Client: The target is the Halobacterial output domain-containing protein.

Target sequence: MATLQAATTSTGAIVSDPQAVRELCESYCFGTLDWEVTDDGELTIWGFDDFEVYEARENGLPDYAGGIVTHEFLRELADHLEADEELDIQTAGFTKCRFPVLAKRYVVRDGEVLHTDLSSPEPIDE

Starting binder: QPPLELLNLAKSRGMSPKEFQNMAIDYFLAYLEERGETPKNIKSTETKRMKQMLFSLVKEYVRQ

In silico complex, binder last:
Amino acid sequence: MATLQAATTSTGAIVSDPQAVRELCESYCFGTLDWEVTDDGELTIWGFDDFEVYEARENGLPDYAGGIVTHEFLRELADHLEADEELDIQTAGFTKCRFPVLAKRYVVRDGEVLHTDLSSPEPIDE
Amino acid sequence: QPPLELLNLAKSRGMSPKEFQNMAIDYFLAYLEERGETPKNIKSTETKRMKQMLFSLVKEYVRQ
Repeated sequence: MATLQAATTSTGAIVSDPQAVRELCESYCFGTLDWEVTDDGELTIWGFDDFEVYEARENGLPDYAGGIVTHEFLRELADHLEADEELDIQTAGFTKCRFPVLAKRYVVRDGEVLHTDLSSPEPIDE
Repeated sequence: QPPLELLNLAKSRGMSPKEFQNMAIDYFLAYLEERGETPKNIKSTETKRMKQMLFSLVKEYVRQ
């Protein structure tokens, strides 16, 4: 497959310290995805890209050579959600011919991060 | 095109991923300076496209 196209969206989740979370998000790069923390403290993430997080350099440019840090970002974020809030981040990707080849989901809640993807099939008869 | 020329240079000299990334960043910062823009305030569509193309090549090079 020469080209992967992907899209990511999230639910909204209320964060405990909106400015701290804005600063957290600004210390990372999300490819071409956008993020927003509203004045009411609601975080959302969306766009037409895979959900791969990298550290931001001092100038805000991505540090790809430092490697993917998606799990590190999510663990930090988990400490900033309001009680009983949940952030559900879903990514779907497909080839140029529209065949689905990527599906993954992260759920951040109760101070923890849950993950599943296409590589984790489960039997239907258990 | 200048991003592809940088990639070809990196390949010909056997640059490490970090070396190519640093070269690309230096190039892009110079590109911005000539246009009166900064990395955190990119206004022109052309500059956004240059950033996208250049750093997609960096990402691909790093993932090899």

Consultant: Every structure and binding change discussed here is a computer prediction, not a measurement.

Client: The first variant combines L29Y in the binder's helix 2 with R63Y in helix 3. How does it fare?

Consultant: It is a far poorer predicted binder. Originally, binder L29 only grazes target N59 and L61, while binder R63 forms a salt bridge with target E52. With both tyrosines, no reliable complex emerges. The lost charge pair may matter, but neither swap is isolated. The starting design remains the incumbent, meaning the best so far.

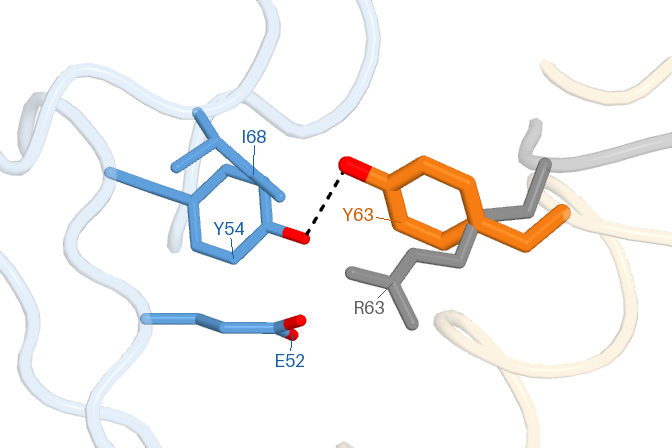
R63Y beside target E52, Y54 and I68, with the old side chain gray, the new one orange and target residues blue. In every panel, a dashed line is a polar contact in that particular model; only those that persist from model to model count as bonds in the text.

Client: What about I25E, in helix 2?

Consultant: It is computed to be about neutral, so it is not kept. Like isoleucine, glutamate rests against target R57 and L61, and it adds a salt bridge to R57 and a hydrogen bond to target N59. Binder N22 also gains a hydrogen bond to R57, while binder P39 loses contact with L61. The cost of stripping water from a charge may offset the new bonds.

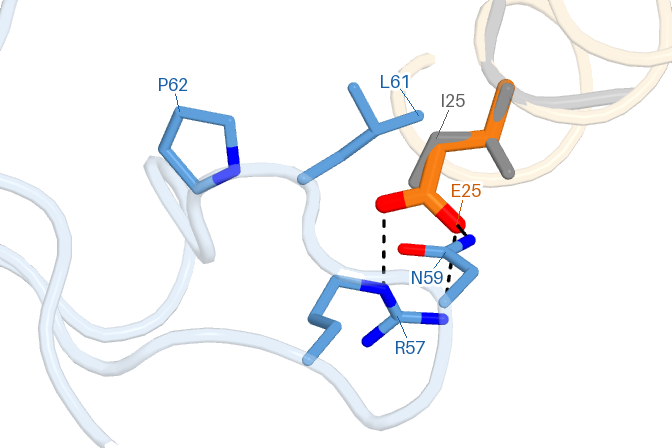
I25E with target R57, N59, L61 and P62.

Client: And F28Q, a turn further along?

Consultant: That is computed to be strongly unfavorable. Binder F28 lies against target L61, and with glutamine the binder cannot be placed with confidence. A polar amide is probably a poor substitute for a broad nonpolar ring beside leucine.

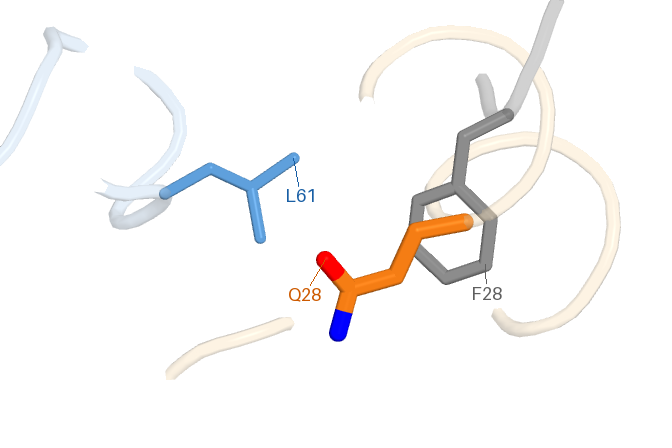
F28Q next to target L61.

Client: What does Q21N do, earlier in that helix?

Consultant: It gives a far better predicted binder and becomes the incumbent. Binder Q21 hydrogen-bonds to target D63 and the backbone of target Y64 and A65. Asparagine, one carbon shorter, keeps those backbone bonds and trades the D63 bond for one to the backbone of target P62. Binder N22 also gains a hydrogen bond to target R57, and binder L29 settles against target L61. The shorter amide plausibly lets the helix sit more snugly.

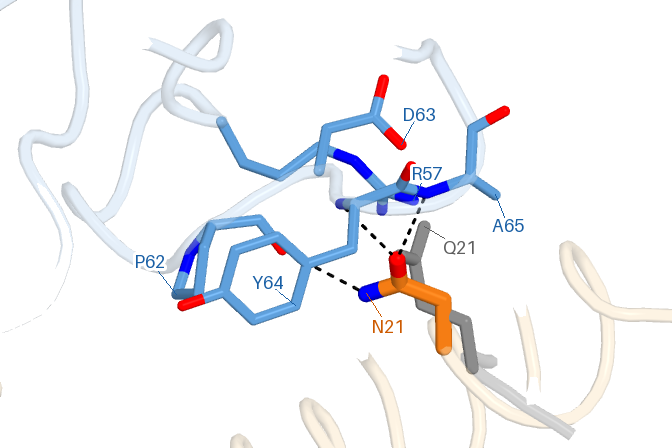
Q21N among target P62, D63, Y64 and A65.

Client: How about F28Y in helix 2 with F55Y in helix 3?

Consultant: The pair is computed to be highly unfavorable and is dropped. Both phenylalanines touch target L61, and binder F55 also meets target P62. The variant has no dependable binding arrangement. Each swap adds only a hydroxyl, which suggests that at least one site lacks the room or a bonding partner for it.

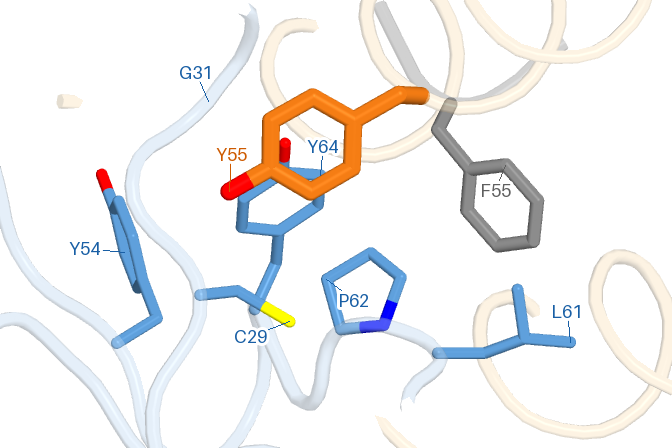
F55Y overlaid on the earlier design's pose, near target Y54, L61, P62 and Y64.

Client: And S56F with K59F, both in helix 3?

Consultant: This is a much poorer predicted binder. Binder S56 has no steady partner, but binder K59 pairs with target E52 and leans on target Y54 and Y64. The double swap leaves the binder's placement uncertain. Losing the positive charge is a likely cause, though bulk at position 56 could contribute.

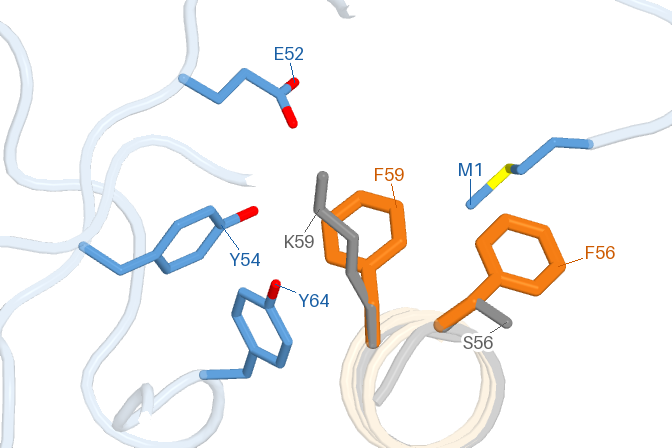
K59F and S56F overlaid on the earlier design's pose, near target E52, Y54 and Y64.

Client: What if N21Q restores the helix 2 glutamine, alongside S56G in helix 3?

Consultant: That is computed to be unfavorable, so N21 stays. Glutamine bonds to target D63 again in place of the P62 backbone, and binder N22 and L29 lose their holds on target R57 and L61. Binder K40 gains contacts with target E58 and N59, evidently not enough. Position 56 has no steady contact either way, which points toward N21Q, although glycine could also weaken the helix.

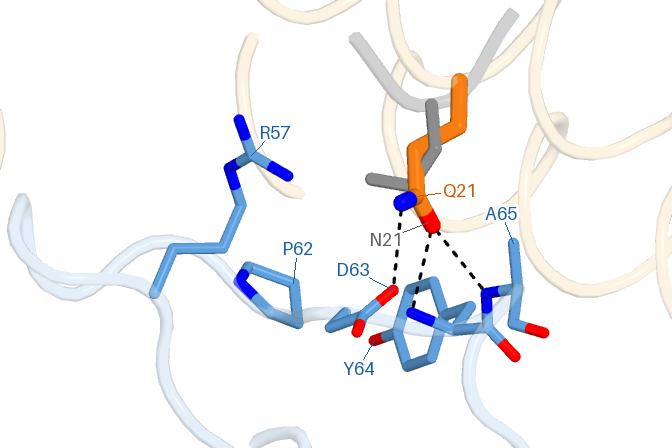
N21Q with target P62, D63, Y64 and A65.

Client: How do K59F and R63Y fare together in helix 3?

Consultant: They make a far poorer predicted binder than the incumbent. Both original side chains form salt bridges with target E52, and the variant finds no convincing fit. Aromatic rings might seem suited to the nearby target tyrosines, but they presumably cannot replace the attraction to an acidic surface.

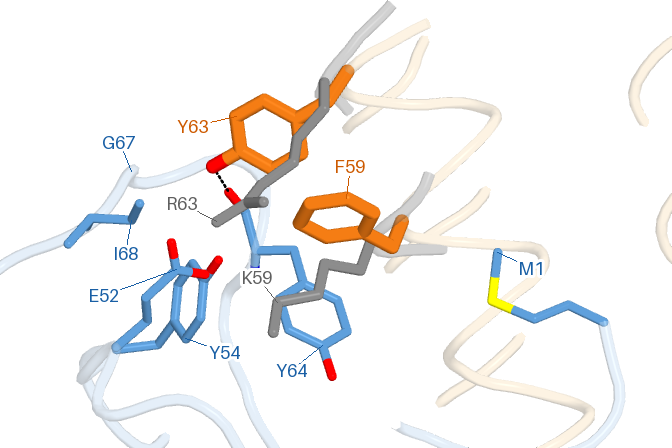
K59F and R63Y beside target E52, Y54 and Y64.

Client: What about P17L in helix 2 plus S56Q in helix 3?

Consultant: The combination is computed to be very unfavorable and is discarded. Binder P17 only brushes target A65, and binder S56 has no lasting contact, yet no trustworthy complex results. The contacts do not explain this one.

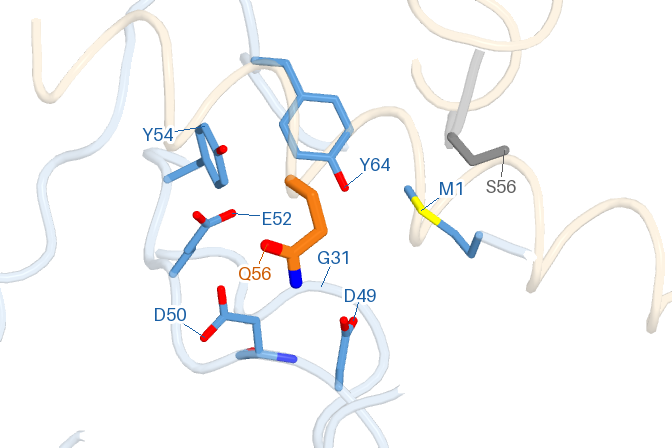
S56Q overlaid on the earlier design's pose, with target G31, D49, E52 and Y54.

Client: And K59M alone, in helix 3?

Consultant: It is a much poorer predicted binder. Methionine still touches target Y64 and reaches target G31, but the salt bridge to target E52 and the contact with Y54 disappear. Binder F55 also comes off target L61. A long, flexible side chain seems insufficient here without a positive tip.

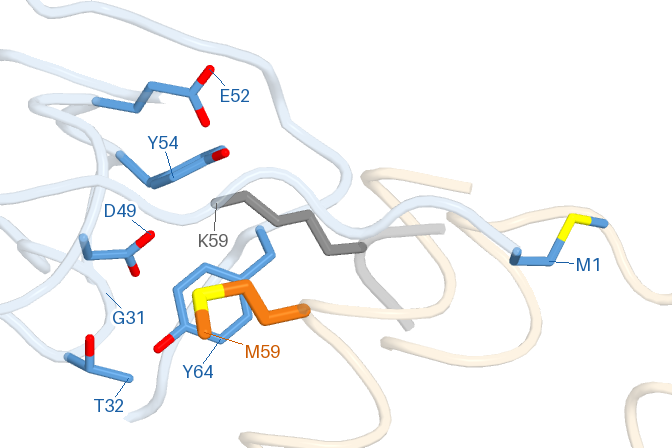
K59M among target G31, E52, Y54 and Y64.

Client: What comes of N22D in helix 2 with K59R in helix 3?

Consultant: This variant is computed to be favorable and takes over as incumbent. At binder position 22, a hydrogen bond to target R57 becomes a salt bridge. Binder R59 lies against target Y54 and Y64 as lysine does, but pairs with target D49 instead of E52. Both swaps match opposite charges, and this variant alone cannot divide the credit.

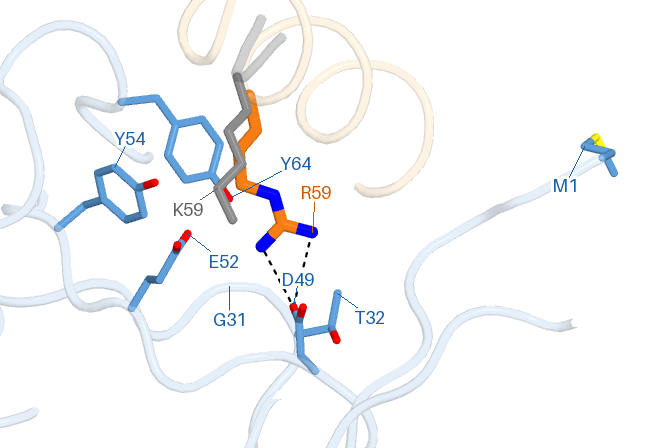
K59R with target D49, E52, Y54 and Y64.

Client: How does I25E in helix 2 do on this incumbent?

Consultant: Here it yields a better predicted binder and is carried forward. Glutamate again preserves the packing against target R57 and L61, adding a salt bridge to R57 and a hydrogen bond to target N59. This time binder K40 gains a bond to the backbone of target E58, and binder P39 loses nothing. The intervening swaps may position the helix to benefit, so a once-neutral swap can deserve another look.

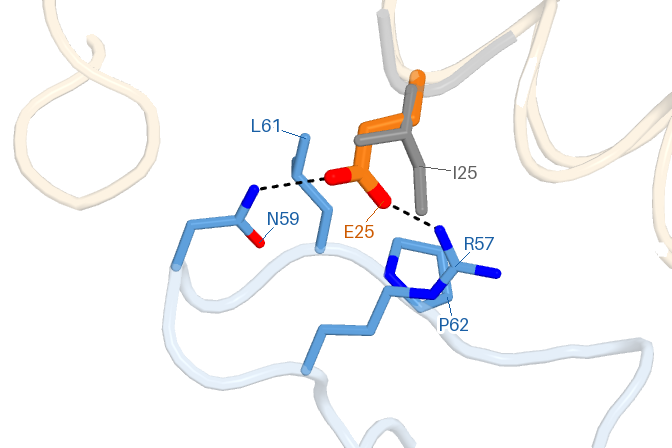
I25E beside target R57, N59, L61 and P62.

Client: And E25Y with F28R, both in helix 2?

Consultant: Together they are computed to be strongly unfavorable, with no clear docking position. Binder E25 gives up its charge pairing with target R57, and a positive side chain replaces the ring that covers target L61. Either change could be responsible.

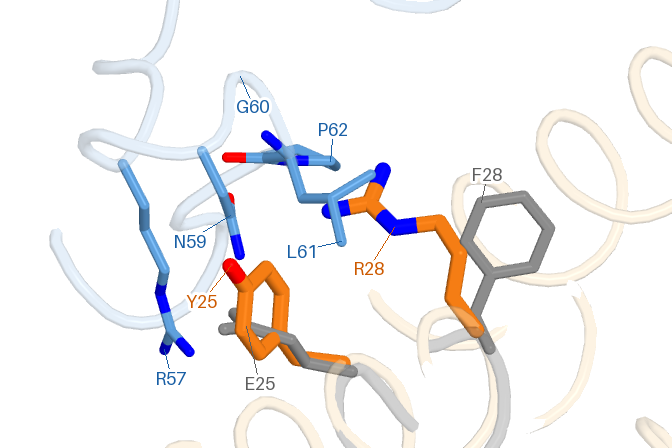
E25Y and F28R overlaid on the earlier design's pose, near target R57, N59 and L61.

Client: What does F55M do in helix 3?

Consultant: It produces a far poorer predicted binder. Binder F55 sits against target L61 and P62, and the methionine variant cannot be reliably positioned. Since methionine is also nonpolar, the ring's size and flat shape probably matter.

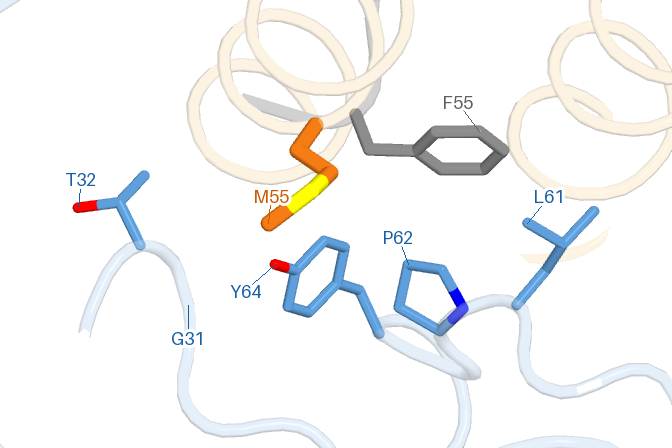
F55M overlaid on the earlier design's pose, near target L61, P62 and Y64.

Client: What if R59K returns lysine to helix 3?

Consultant: The reversal is computed to be unfavorable, so R59 stays. Lysine keeps the contacts with target Y54 and Y64, and binder F55 gains one with Y64, but the salt bridge moves from target D49 back to E52. This isolates a predicted benefit of arginine, perhaps because its longer, broader tip reaches D49.

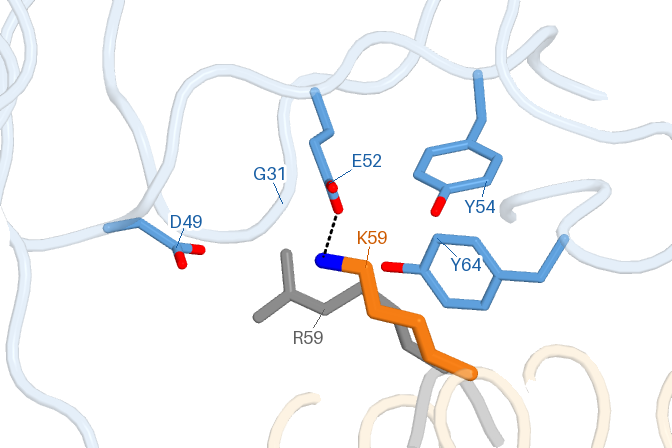
R59K among target D49, E52, Y54 and Y64.

Client: How about N41D in the binder's loop with S56G in helix 3?

Consultant: Predicted binding is essentially unchanged, and the incumbent stands. Position 41 has no steady target contact before or after, and glycine removes only serine's faint touch on target T32. That supports the inference that N21Q causes the setback when paired with S56G.

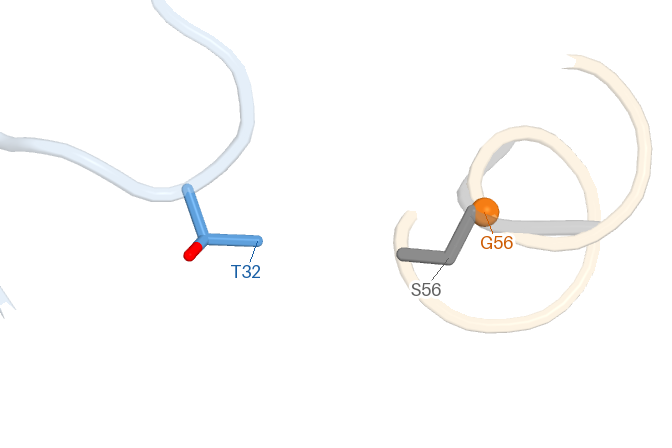
S56G near target T32.

Client: And R59M, in helix 3?

Consultant: It is computed to be highly unfavorable. Binder R59 bridges to target D49 and rests on target Y54 and Y64, whereas methionine gives no credible complex. As with K59M, the missing charge is the likely reason.

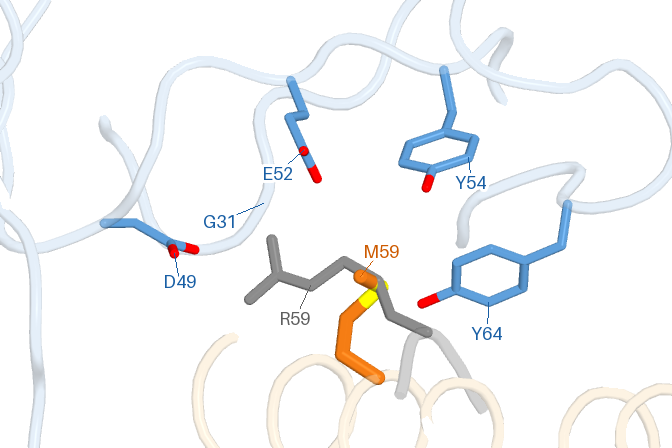
R59M with target D49, E52, Y54 and Y64.

Client: What about F55N, in the same helix?

Consultant: That variant is a much poorer predicted binder, with no well-defined placement. Small, polar asparagine presumably cannot cover target L61 and P62 as phenylalanine does.

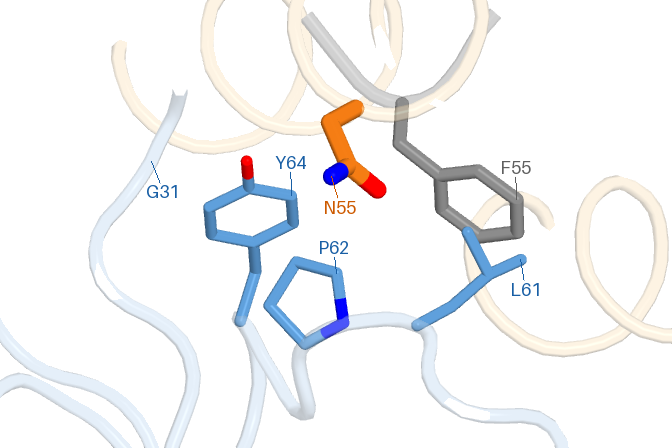
F55N beside target L61, P62 and Y64.

Client: And K40M, in the binder's loop?

Consultant: It is computed to be roughly neutral and is not adopted. Lysine hydrogen-bonds to the backbone of target E58 and touches target N59. Methionine loses the bond, keeps N59 and adds target G60, apparently an even trade.

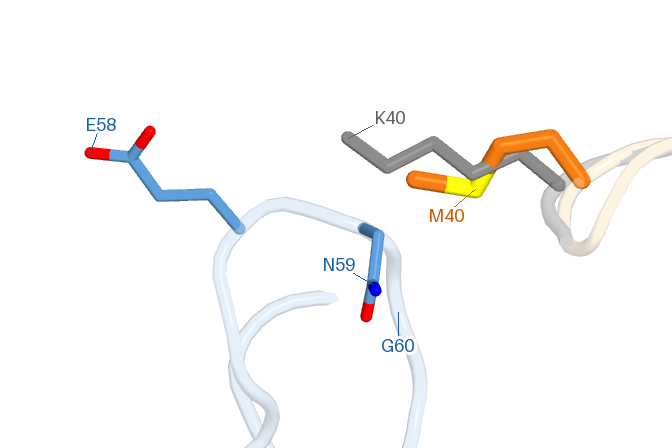
K40M with target E58, N59 and G60.

Client: Which design comes out best overall?

Consultant: The incumbent carrying Q21N, N22D, I25E and K59R. It is a far better predicted binder than the start, and its interface is modelled with confidence.

Final binder: QPPLELLNLAKSRGMSPKEFNDMAEDYFLAYLEERGETPKNIKSTETKRMKQMLFSLVREYVRQ

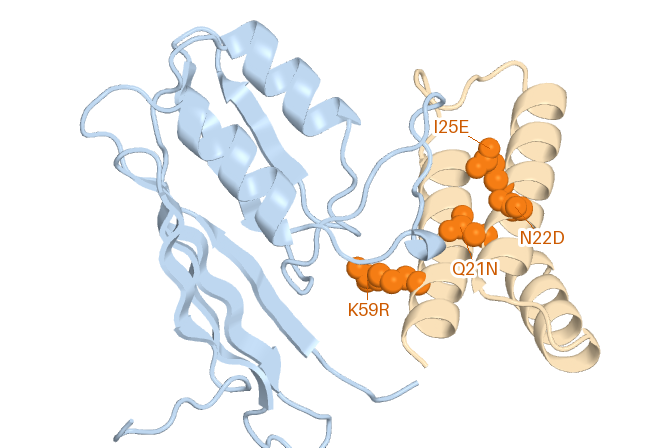
The final complex, with the target pale blue, the binder pale orange and side chains that differ from the start as orange spheres.

Client: So what does this target want from a binder?

Consultant: The predictions favor a nonpolar core flanked by matched charges. In the core, binder F28, L29, P39 and F55 surround target L61, while binder V58 and V62 meet target Y64. Helix 2 does best with a short amide, N21, bonding to the backbone of target P62, Y64 and A65, and with acidic D22 and E25 facing target R57. D22 is never tested alone, however, and E25 helps only in the later background. Helix 3 does best with positive side chains: R59, preferred over lysine, pairs with target D49, and R63 pairs with target E52.

The predictions argue against removing the charge at binder position 59 or replacing either core phenylalanine, even with nonpolar methionine at 55. Keeping binder R63 looks prudent, though it is changed only in double swaps. The loop swaps at binder positions 40 and 41 appear tolerated but bring no predicted gain.